Scientist: The target is a SiaC family regulatory phosphoprotein domain-containing protein: MEALKILANESNPAVYFDCKHERFEIRGNSMPENARAFYEPIIAWLDNYADDPCPKTEMIFQMNLLNTSSTKLFIDIFKKINKIVDTGNSEVNVIWYYNYGDDDIWEVGVEFKDFCKSSFELIPIND

The starting binder is a nanobody, numbered sequentially rather than by an antibody scheme: QVQLQESGGGLVQAGGSLRLSCAASGNTSSIGSMGWYRQAPGKEREFVAAIILRRFTDYADSVKGRFTISRDNAKNTVYLQMNSLKPEDTAVYYCASLSERYWGQGTQVTVSS

Co-folded model of the target and the binder:
Amino acid sequence: MEALKILANESNPAVYFDCKHERFEIRGNSMPENARAFYEPIIAWLDNYADDPCPKTEMIFQMNLLNTSSTKLFIDIFKKINKIVDTGNSEVNVIWYYNYGDDDIWEVGVEFKDFCKSSFELIPIND
Amino acid sequence: QVQLQESGGGLVQAGGSLRLSCAASGNTSSIGSMGWYRQAPGKEREFVAAIILRRFTDYADSVKGRFTISRDNAKNTVYLQMNSLKPEDTAVYYCASLSERYWGQGTQVTVSS
């Protein structure tokens, strides 16, 4: 399965999903003009990945900004993460970084931890 | 630790209504995504409805337009309003977190023809 690589810009996060190098990351700001158009290929990649996942999937989120439309599409992302867990074919862990004192990103992380079937770590970043 | 308790089940005539409640207790600060599942005798448990991140809703096609999920955040309680009930809605209804880490004991809903 080919890696997914999306470079960040002012409105869109970087995305790097690569099973071969054990790297699964979404990082940066998310306020796309069309959230569905931006996230649809990401969700589709995860859906296909769930059919034959790598033995370990460590999914890292490091969001600086996540608007409401992006949060709604993250529900679909976490549905696919849950599908990967349900296969029993991958050891899945989520790492959710948040800047210390950023209550908004922290609260979203707490809410997705409640939704996600995998192990899920909330990790503060100082500085 | 979260404990979930269902209530509101019972016997109802076809075309009638019931309102199920799911009260959450314990560490409720982490309870934002909850749902209803049901299991009829001899069948697998199936998804019914969910409230996600305290506000987004999702429904199984079989109940869309007839059932409504809602939440009272102050009471940490989720409701399932079930209208236009049919005999095929007969099942034990379970409240659960969407991570499936926490489950209620179930409440029986029986719809007679």

Colleague: Every structure and outcome here is a computed prediction about the interface, and none is an experimental measurement.

Scientist: What does E100W, in the binder's CDR3, do?

Colleague: It brings a large predicted loss. Binder Glu100 lies against target Lys117 and forms a salt bridge with it, whereas the tryptophan mutant cannot be placed reliably on the target. Trading a negative charge for a bulky neutral ring probably suits that lysine poorly. The starting design remains the template for further edits.

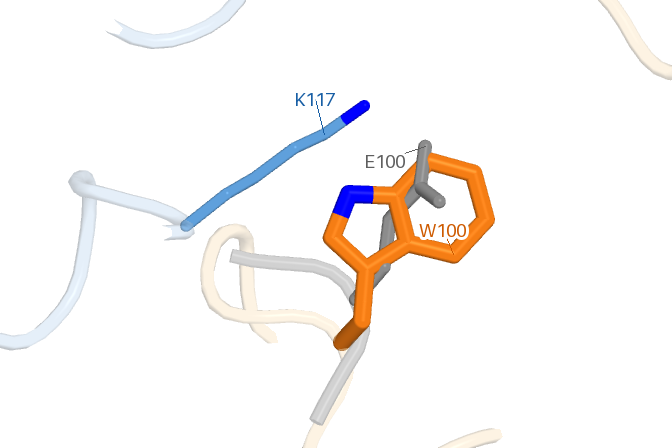
Binder edit E100W beside target Lys117, with the old side chain gray, the new one orange and the target residue blue. The close-ups each come from a single predicted structure, whose polar contacts are dashed; the text goes by what most predictions agree on, which may be fewer bonds.

Scientist: How about D58E, in CDR2?

Colleague: Predicted affinity is higher, and this mutant becomes the template. Both acids form a salt bridge with target Lys79, but glutamate is a carbon longer and may reach it more comfortably. Elsewhere, binder Arg55 gains a salt bridge with target Glu111, while binder Ser99 loses its backbone hydrogen bond to target Asp114. Some of the benefit could therefore come from a shift in how the binder sits.

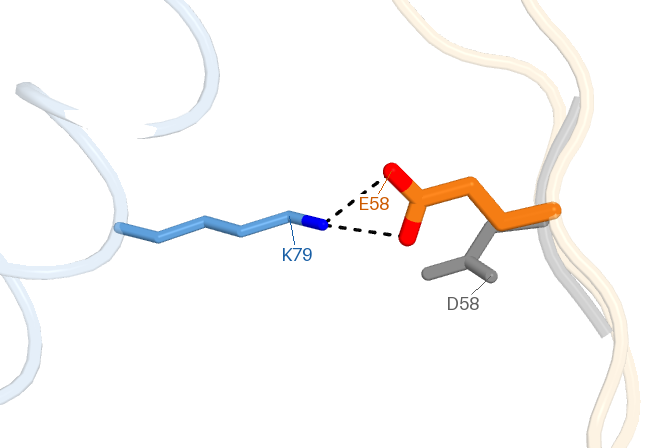
Binder edit D58E with target Lys79.

Scientist: What happens with S99E, in CDR3?

Colleague: That mutant ranks far lower. Binder Ser99 only grazes the target stretch from Asp114 to Lys117. Glutamate settles against Lys117, but binder Glu100 loses its salt bridge there. Hydrogen bonds from binder Ser33 to target Asp114 and from binder Arg101 to the backbone of target Cys116 also disappear. The added acid seems to disturb an existing pairing.

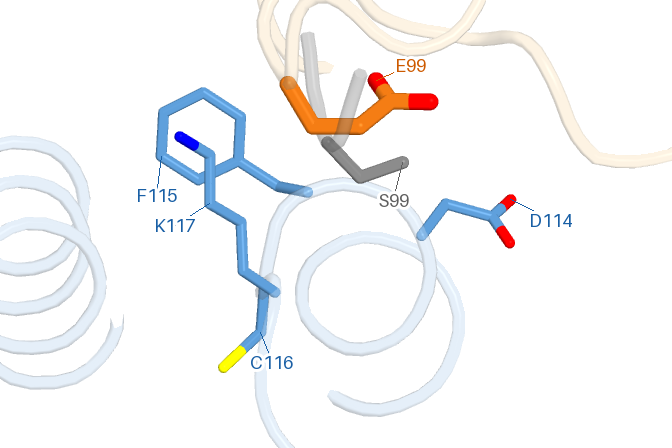
Binder edit S99E with target Asp114, Phe115, Cys116 and Lys117.

Scientist: And S33L, over in CDR1?

Colleague: The modelled interface deteriorates sharply. In the template, the backbone of binder Ser33 hydrogen-bonds to target Asp114, and with leucine no dependable binding arrangement emerges. Leucine has the same backbone atoms, but its larger side chain may keep the loop from getting close enough to use them.

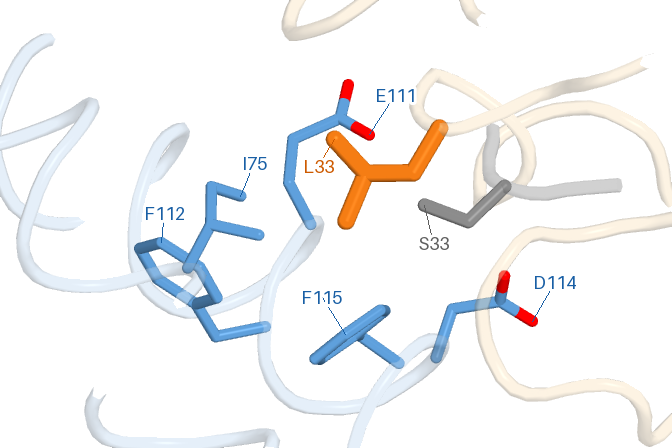
Binder edit S33L with target Ile75, Glu111, Phe112, Asp114 and Phe115.

Scientist: How does L53N fare in CDR2?

Colleague: It is expected to be a weaker binder. Binder Leu53 rests against target Ile75, Glu111 and Phe112, and asparagine keeps all but Ile75. Binder Ser33 swaps its hydrogen bond to target Asp114 for one to the Glu111 backbone, while binder Arg55 loses its salt bridge. New packing by binder Ser33 and Arg54 apparently does not compensate. A polar amide is probably a poor match for this largely greasy patch.

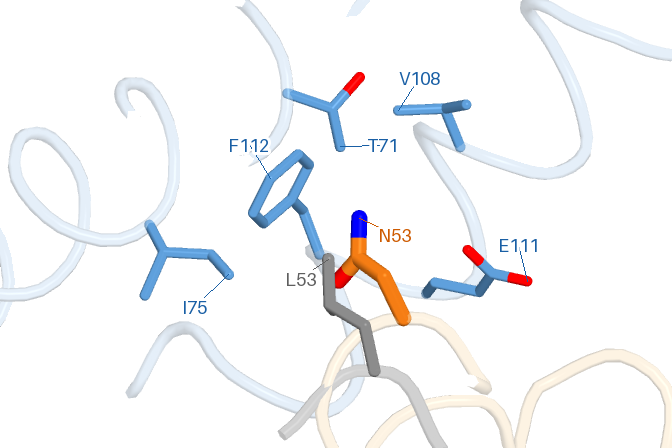
Binder edit L53N with target Thr71, Ile75, Val108, Glu111 and Phe112.

Scientist: What about L53W at the same position?

Colleague: Predicted affinity is much lower. Leucine's fit against target Ile75, Glu111 and Phe112 gives way to a complex too uncertain to read contacts from. Tryptophan is hydrophobic too, so my inference is that size and shape matter here as well as greasiness.

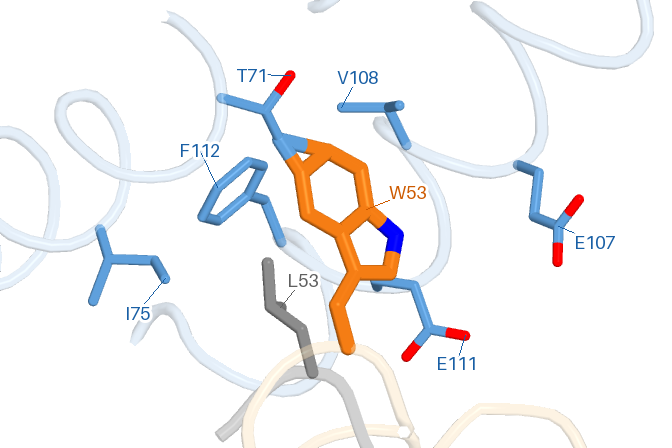
Binder edit L53W with target Thr71, Ile75, Glu107, Val108, Glu111 and Phe112.

Scientist: Staying in CDR2, what comes of E58N?

Colleague: A large predicted loss. Binder Glu58 pairs with target Lys79, but neutral asparagine cannot form a salt bridge, and the mutant's position on the target is unresolved. Aspartate, about the same size, makes that bridge in the starting design, which points to charge more than length as the cause.

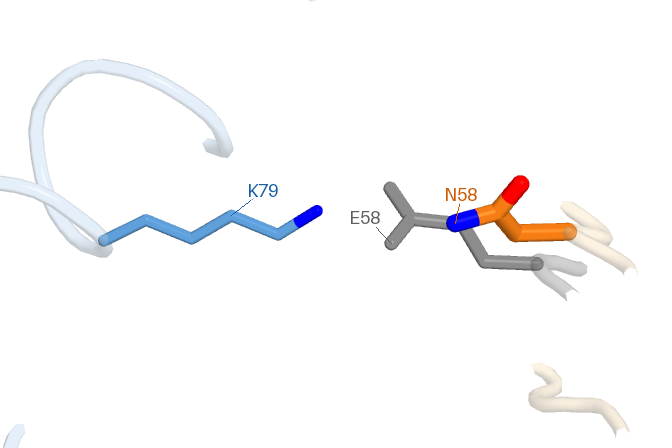
Binder edit E58N with target Lys79.

Scientist: Where does S99W, in CDR3, rank?

Colleague: Far lower than the template. Serine sits lightly beside target Asp114, Phe115, Cys116 and Lys117, and the tryptophan mutant yields no trustworthy placement. Taken with S99E, this suggests that binder position 99 needs to stay small. A residue that makes little contact does not necessarily have room to grow.

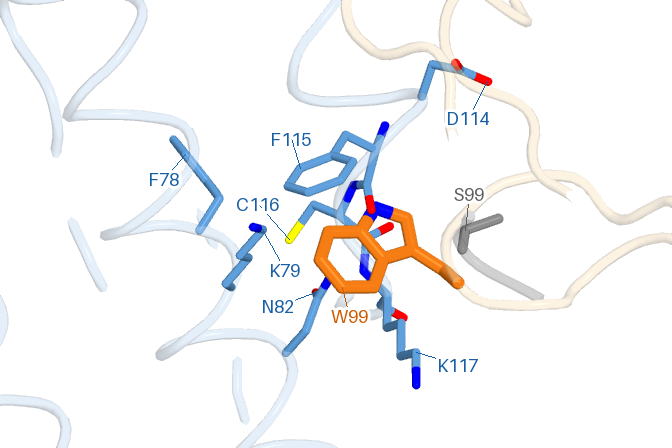
Binder edit S99W laid onto the template's pose, with target Phe78, Lys79, Asn82 and Asp114 through Lys117.

Scientist: And E100D, next door?

Colleague: Predicted affinity is essentially unchanged, so the template keeps Glu100. Aspartate preserves the salt bridge with target Lys117 without glutamate's packing against it, and binder Arg101 gains a hydrogen bond to the backbone of target Asp114. The negative charge seems to count for more than the exact reach.

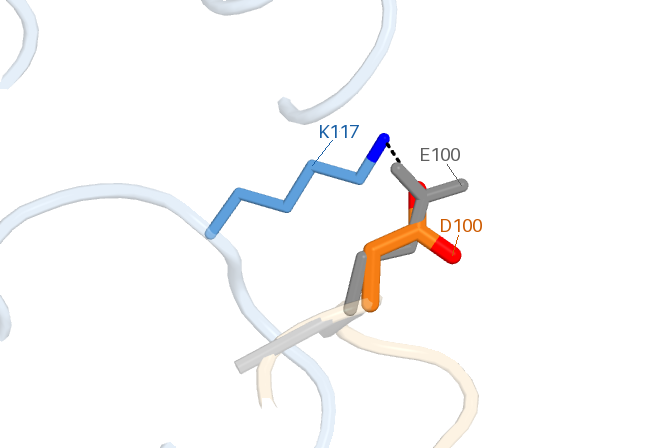
Binder edit E100D with target Lys117.

Scientist: What does I52T do in CDR2?

Colleague: This mutant is expected to be a much weaker binder. Binder Ile52 nestles against target Ile75 and Phe115, while with threonine the prediction cannot settle on how the proteins meet. Threonine is similarly branched but smaller and polar, so it probably covers those hydrophobic side chains poorly.

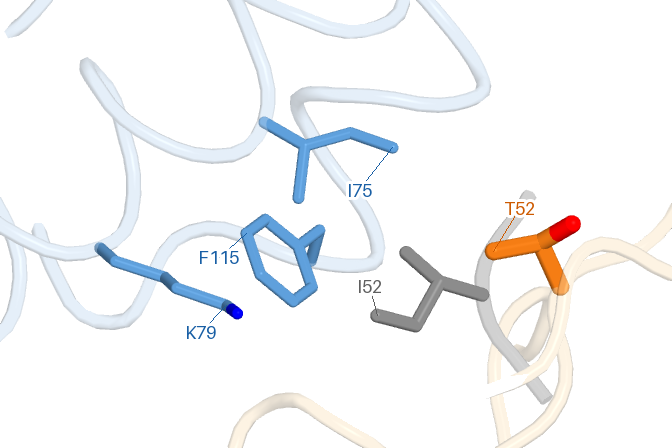
Binder edit I52T laid onto the template's pose, with target Ile75, Lys79 and Phe115.

Scientist: Back in CDR1, how does S33V turn out?

Colleague: It ranks far lower. The template has the backbone hydrogen bond from binder Ser33 to target Asp114, but the mutant's docking is too doubtful to describe. Valine is smaller than leucine and still fares badly, so the position may be very tight, or it may need serine's polarity.

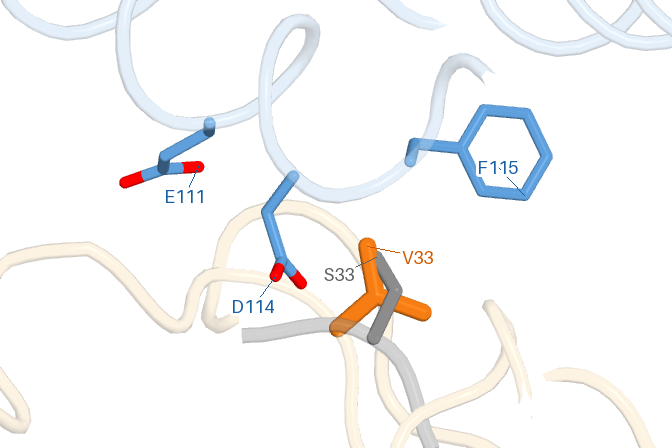
Binder edit S33V with target Glu111, Asp114 and Phe115.

Scientist: What about S30L, earlier in that loop?

Colleague: The modelled interface deteriorates. Binder Ser30 only brushes target Asp114, and leucine finds no consistent partner. Further along, binder Gly32 and Ser33 lose their backbone hydrogen bonds to Asp114, although Ser33 now leans against it. An edit at the rim may thus act by shifting the rest of its loop.

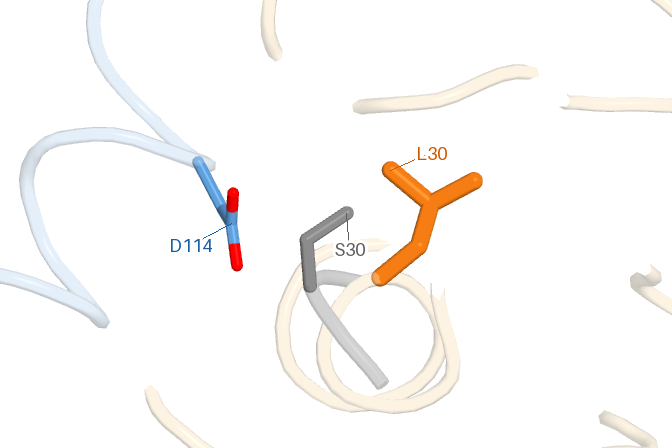
Binder edit S30L with target Asp114.

Scientist: What is the result of E100I, in CDR3?

Colleague: Predicted affinity is far lower. Glutamate's packing and salt bridge with target Lys117 vanish, and isoleucine makes no lasting contact in return. The damage spreads to the other loops: binder Gly32 and Ser33 lose their hydrogen bonds to target Asp114, and binder Arg55 its bridge to target Glu111. Binder Ser99 gains a hydrogen bond to the Asp114 backbone, apparently too little to offset this.

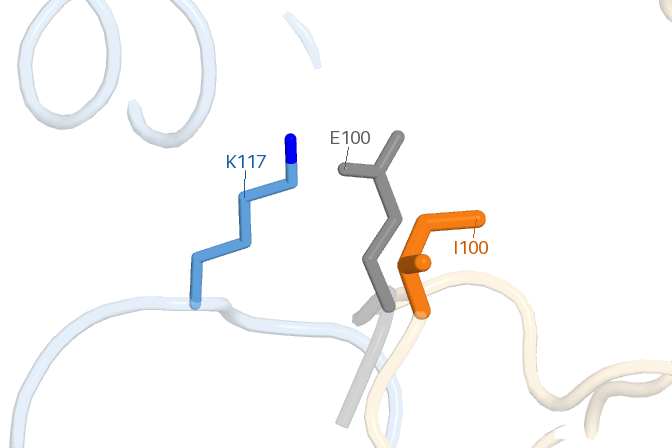
Binder edit E100I with target Lys117.

Scientist: How does G32Y fare in CDR1?

Colleague: It is expected to be a stronger binder and becomes the template, carrying Glu58 with it. Glycine offers only a backbone hydrogen bond to target Asp114. Tyrosine keeps that bond and also lies against target Val110, Glu111 and Asp114. Its broad ring probably helps by covering a stretch of helix that glycine leaves bare.

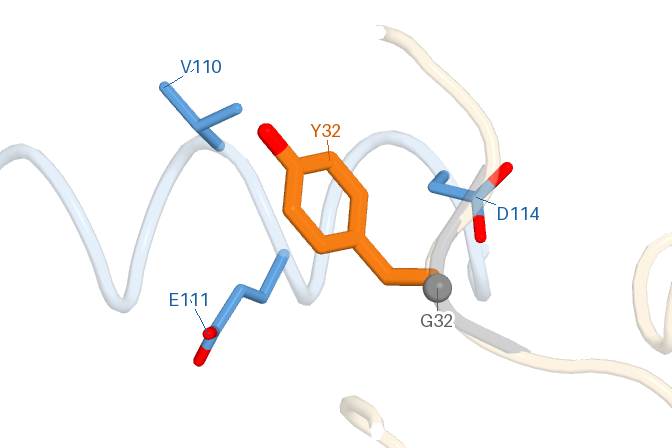
Binder edit G32Y with target Val110, Glu111 and Asp114.

Scientist: And L98R, in CDR3?

Colleague: The predicted loss is large. Binder Leu98 sits against target Phe115. Arginine still touches that ring, but brings its positive charge close to target Lys79. Repulsion is the likely cost, perhaps along with the penalty for putting a charge on a hydrophobic surface.

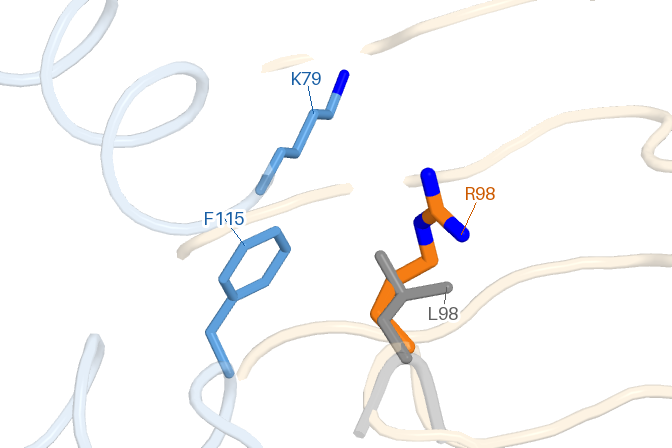
Binder edit L98R with target Lys79 and Phe115.

Scientist: What happens with Y32D, in CDR1?

Colleague: The modelled interface deteriorates greatly. The backbone hydrogen bond to target Asp114 survives, but tyrosine's packing along the helix is gone. Aspartate also puts a negative charge near target Glu111 and Asp114, which probably repel it.

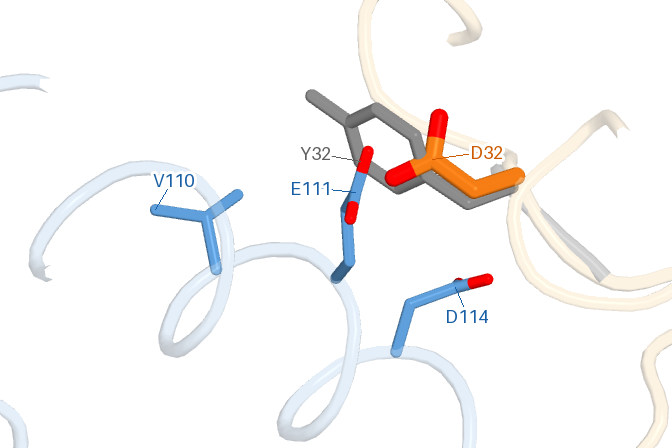
Binder edit Y32D with target Val110, Glu111 and Asp114.

Scientist: What does F56Y do in CDR2?

Colleague: It gives a predicted gain, so Tyr56 joins Tyr32 and Glu58 in the template. Binder Phe56 lies against target Thr68, Lys72 and Ile75, while tyrosine retains Lys72 and Ile75 and shows no new hydrogen bond. The contacts don't explain the gain, though a hydroxyl might suit the partly polar surroundings.

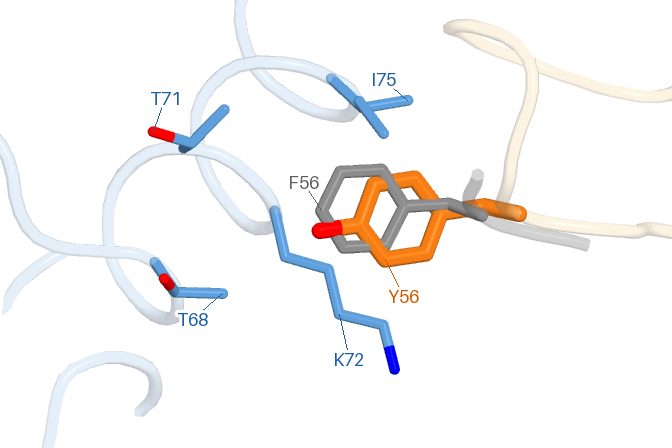
Binder edit F56Y with target Thr68, Thr71, Lys72 and Ile75.

Scientist: How about E100G, in CDR3?

Colleague: That mutant ranks lower. Glycine has no side chain to replace glutamate's packing and salt bridge with target Lys117, and it makes no regular contact with the target. The drop is milder than with tryptophan or isoleucine, so hydrophobic bulk may add to the cost of losing the charge, although those mutants come from different templates.

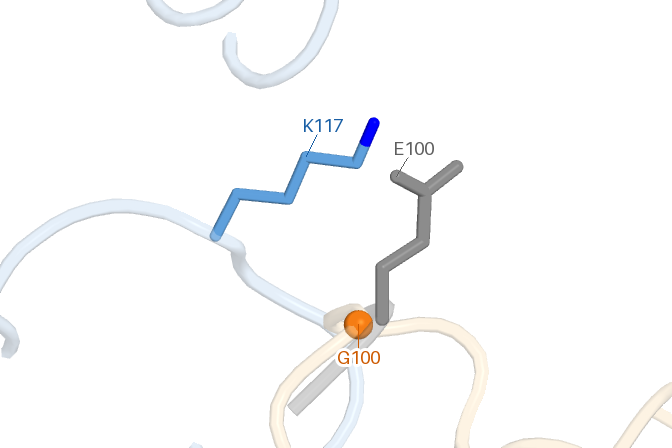
Binder edit E100G with target Lys117.

Scientist: And Y32N, in CDR1?

Colleague: Predicted affinity is much lower. Asparagine keeps the backbone hydrogen bond to target Asp114 and still touches Glu111, but loses tyrosine's packing against Val110 and Asp114. Binder Ser33 gains contact with target Phe115, and binder Ser99 a backbone hydrogen bond to Asp114, without rescuing the mutant. Since asparagine is neutral, losing the ring seems costly even without repulsion.

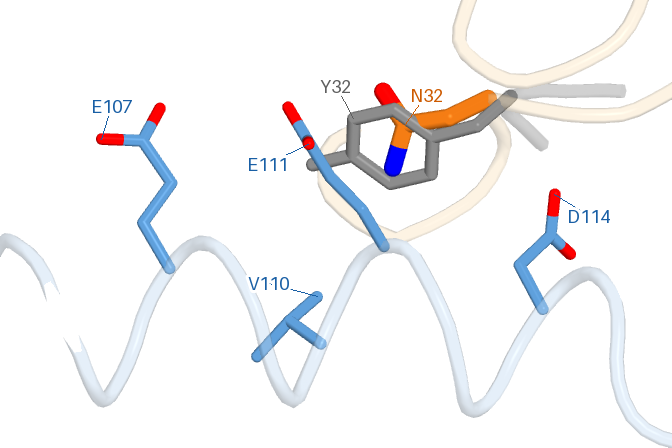
Binder edit Y32N with target Glu107, Val110, Glu111 and Asp114.

Scientist: Which design comes out best overall?

Colleague: The template carrying D58E, G32Y and F56Y ranks far higher than the start, and its interface is predicted with confidence. Its sequence is: QVQLQESGGGLVQAGGSLRLSCAASGNTSSIYSMGWYRQAPGKEREFVAAIILRRYTEYADSVKGRFTISRDNAKNTVYLQMNSLKPEDTAVYYCASLSERYWGQGTQVTVSS

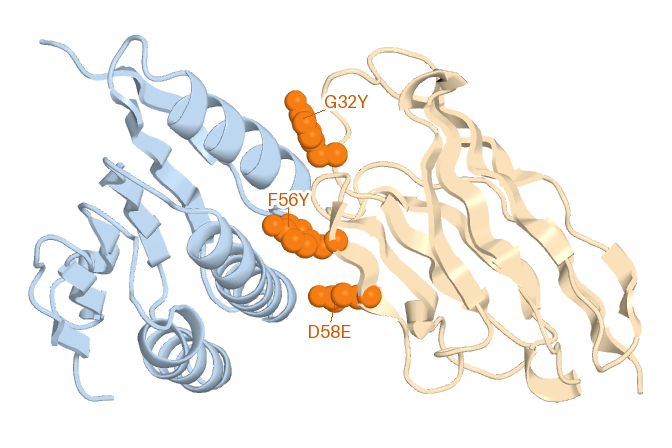
The whole final complex, with the target pale blue, the binder pale orange and the side chains changed by G32Y, F56Y and D58E as orange spheres.

Scientist: So what does this target want from a binder?

Colleague: The predictions favor a hydrophobic centre flanked by matched charges. Binder Ile52, Leu53 and Leu98 supply medium-sized aliphatic side chains for the patch formed by target Ile75, Phe112 and Phe115. Aromatic rings extend the coverage, with binder Tyr32 along target Val110, Glu111 and Asp114, and binder Tyr56 against target Lys72 and Ile75.

Around that centre, they favor an acid at binder position 58, preferably glutamate, for target Lys79, and either acid at position 100 for target Lys117. The backbone of binder residues 32 and 33 hydrogen-bonds to target Asp114. Binder Arg55 pairs with target Glu111 and binder Arg101 bonds to the backbone of target Cys116, though no edit tests those arginines directly.

The predictions also favor keeping the small serines at binder positions 30, 33 and 99. They argue against polar replacements at 52 and 53, an oversized ring at 53, neutral residues at 58 or 100, and small polar substitutes for Tyr32. They likewise disfavor placing like charges together, whether an acid beside target Glu111 and Asp114 or an arginine beside target Lys79.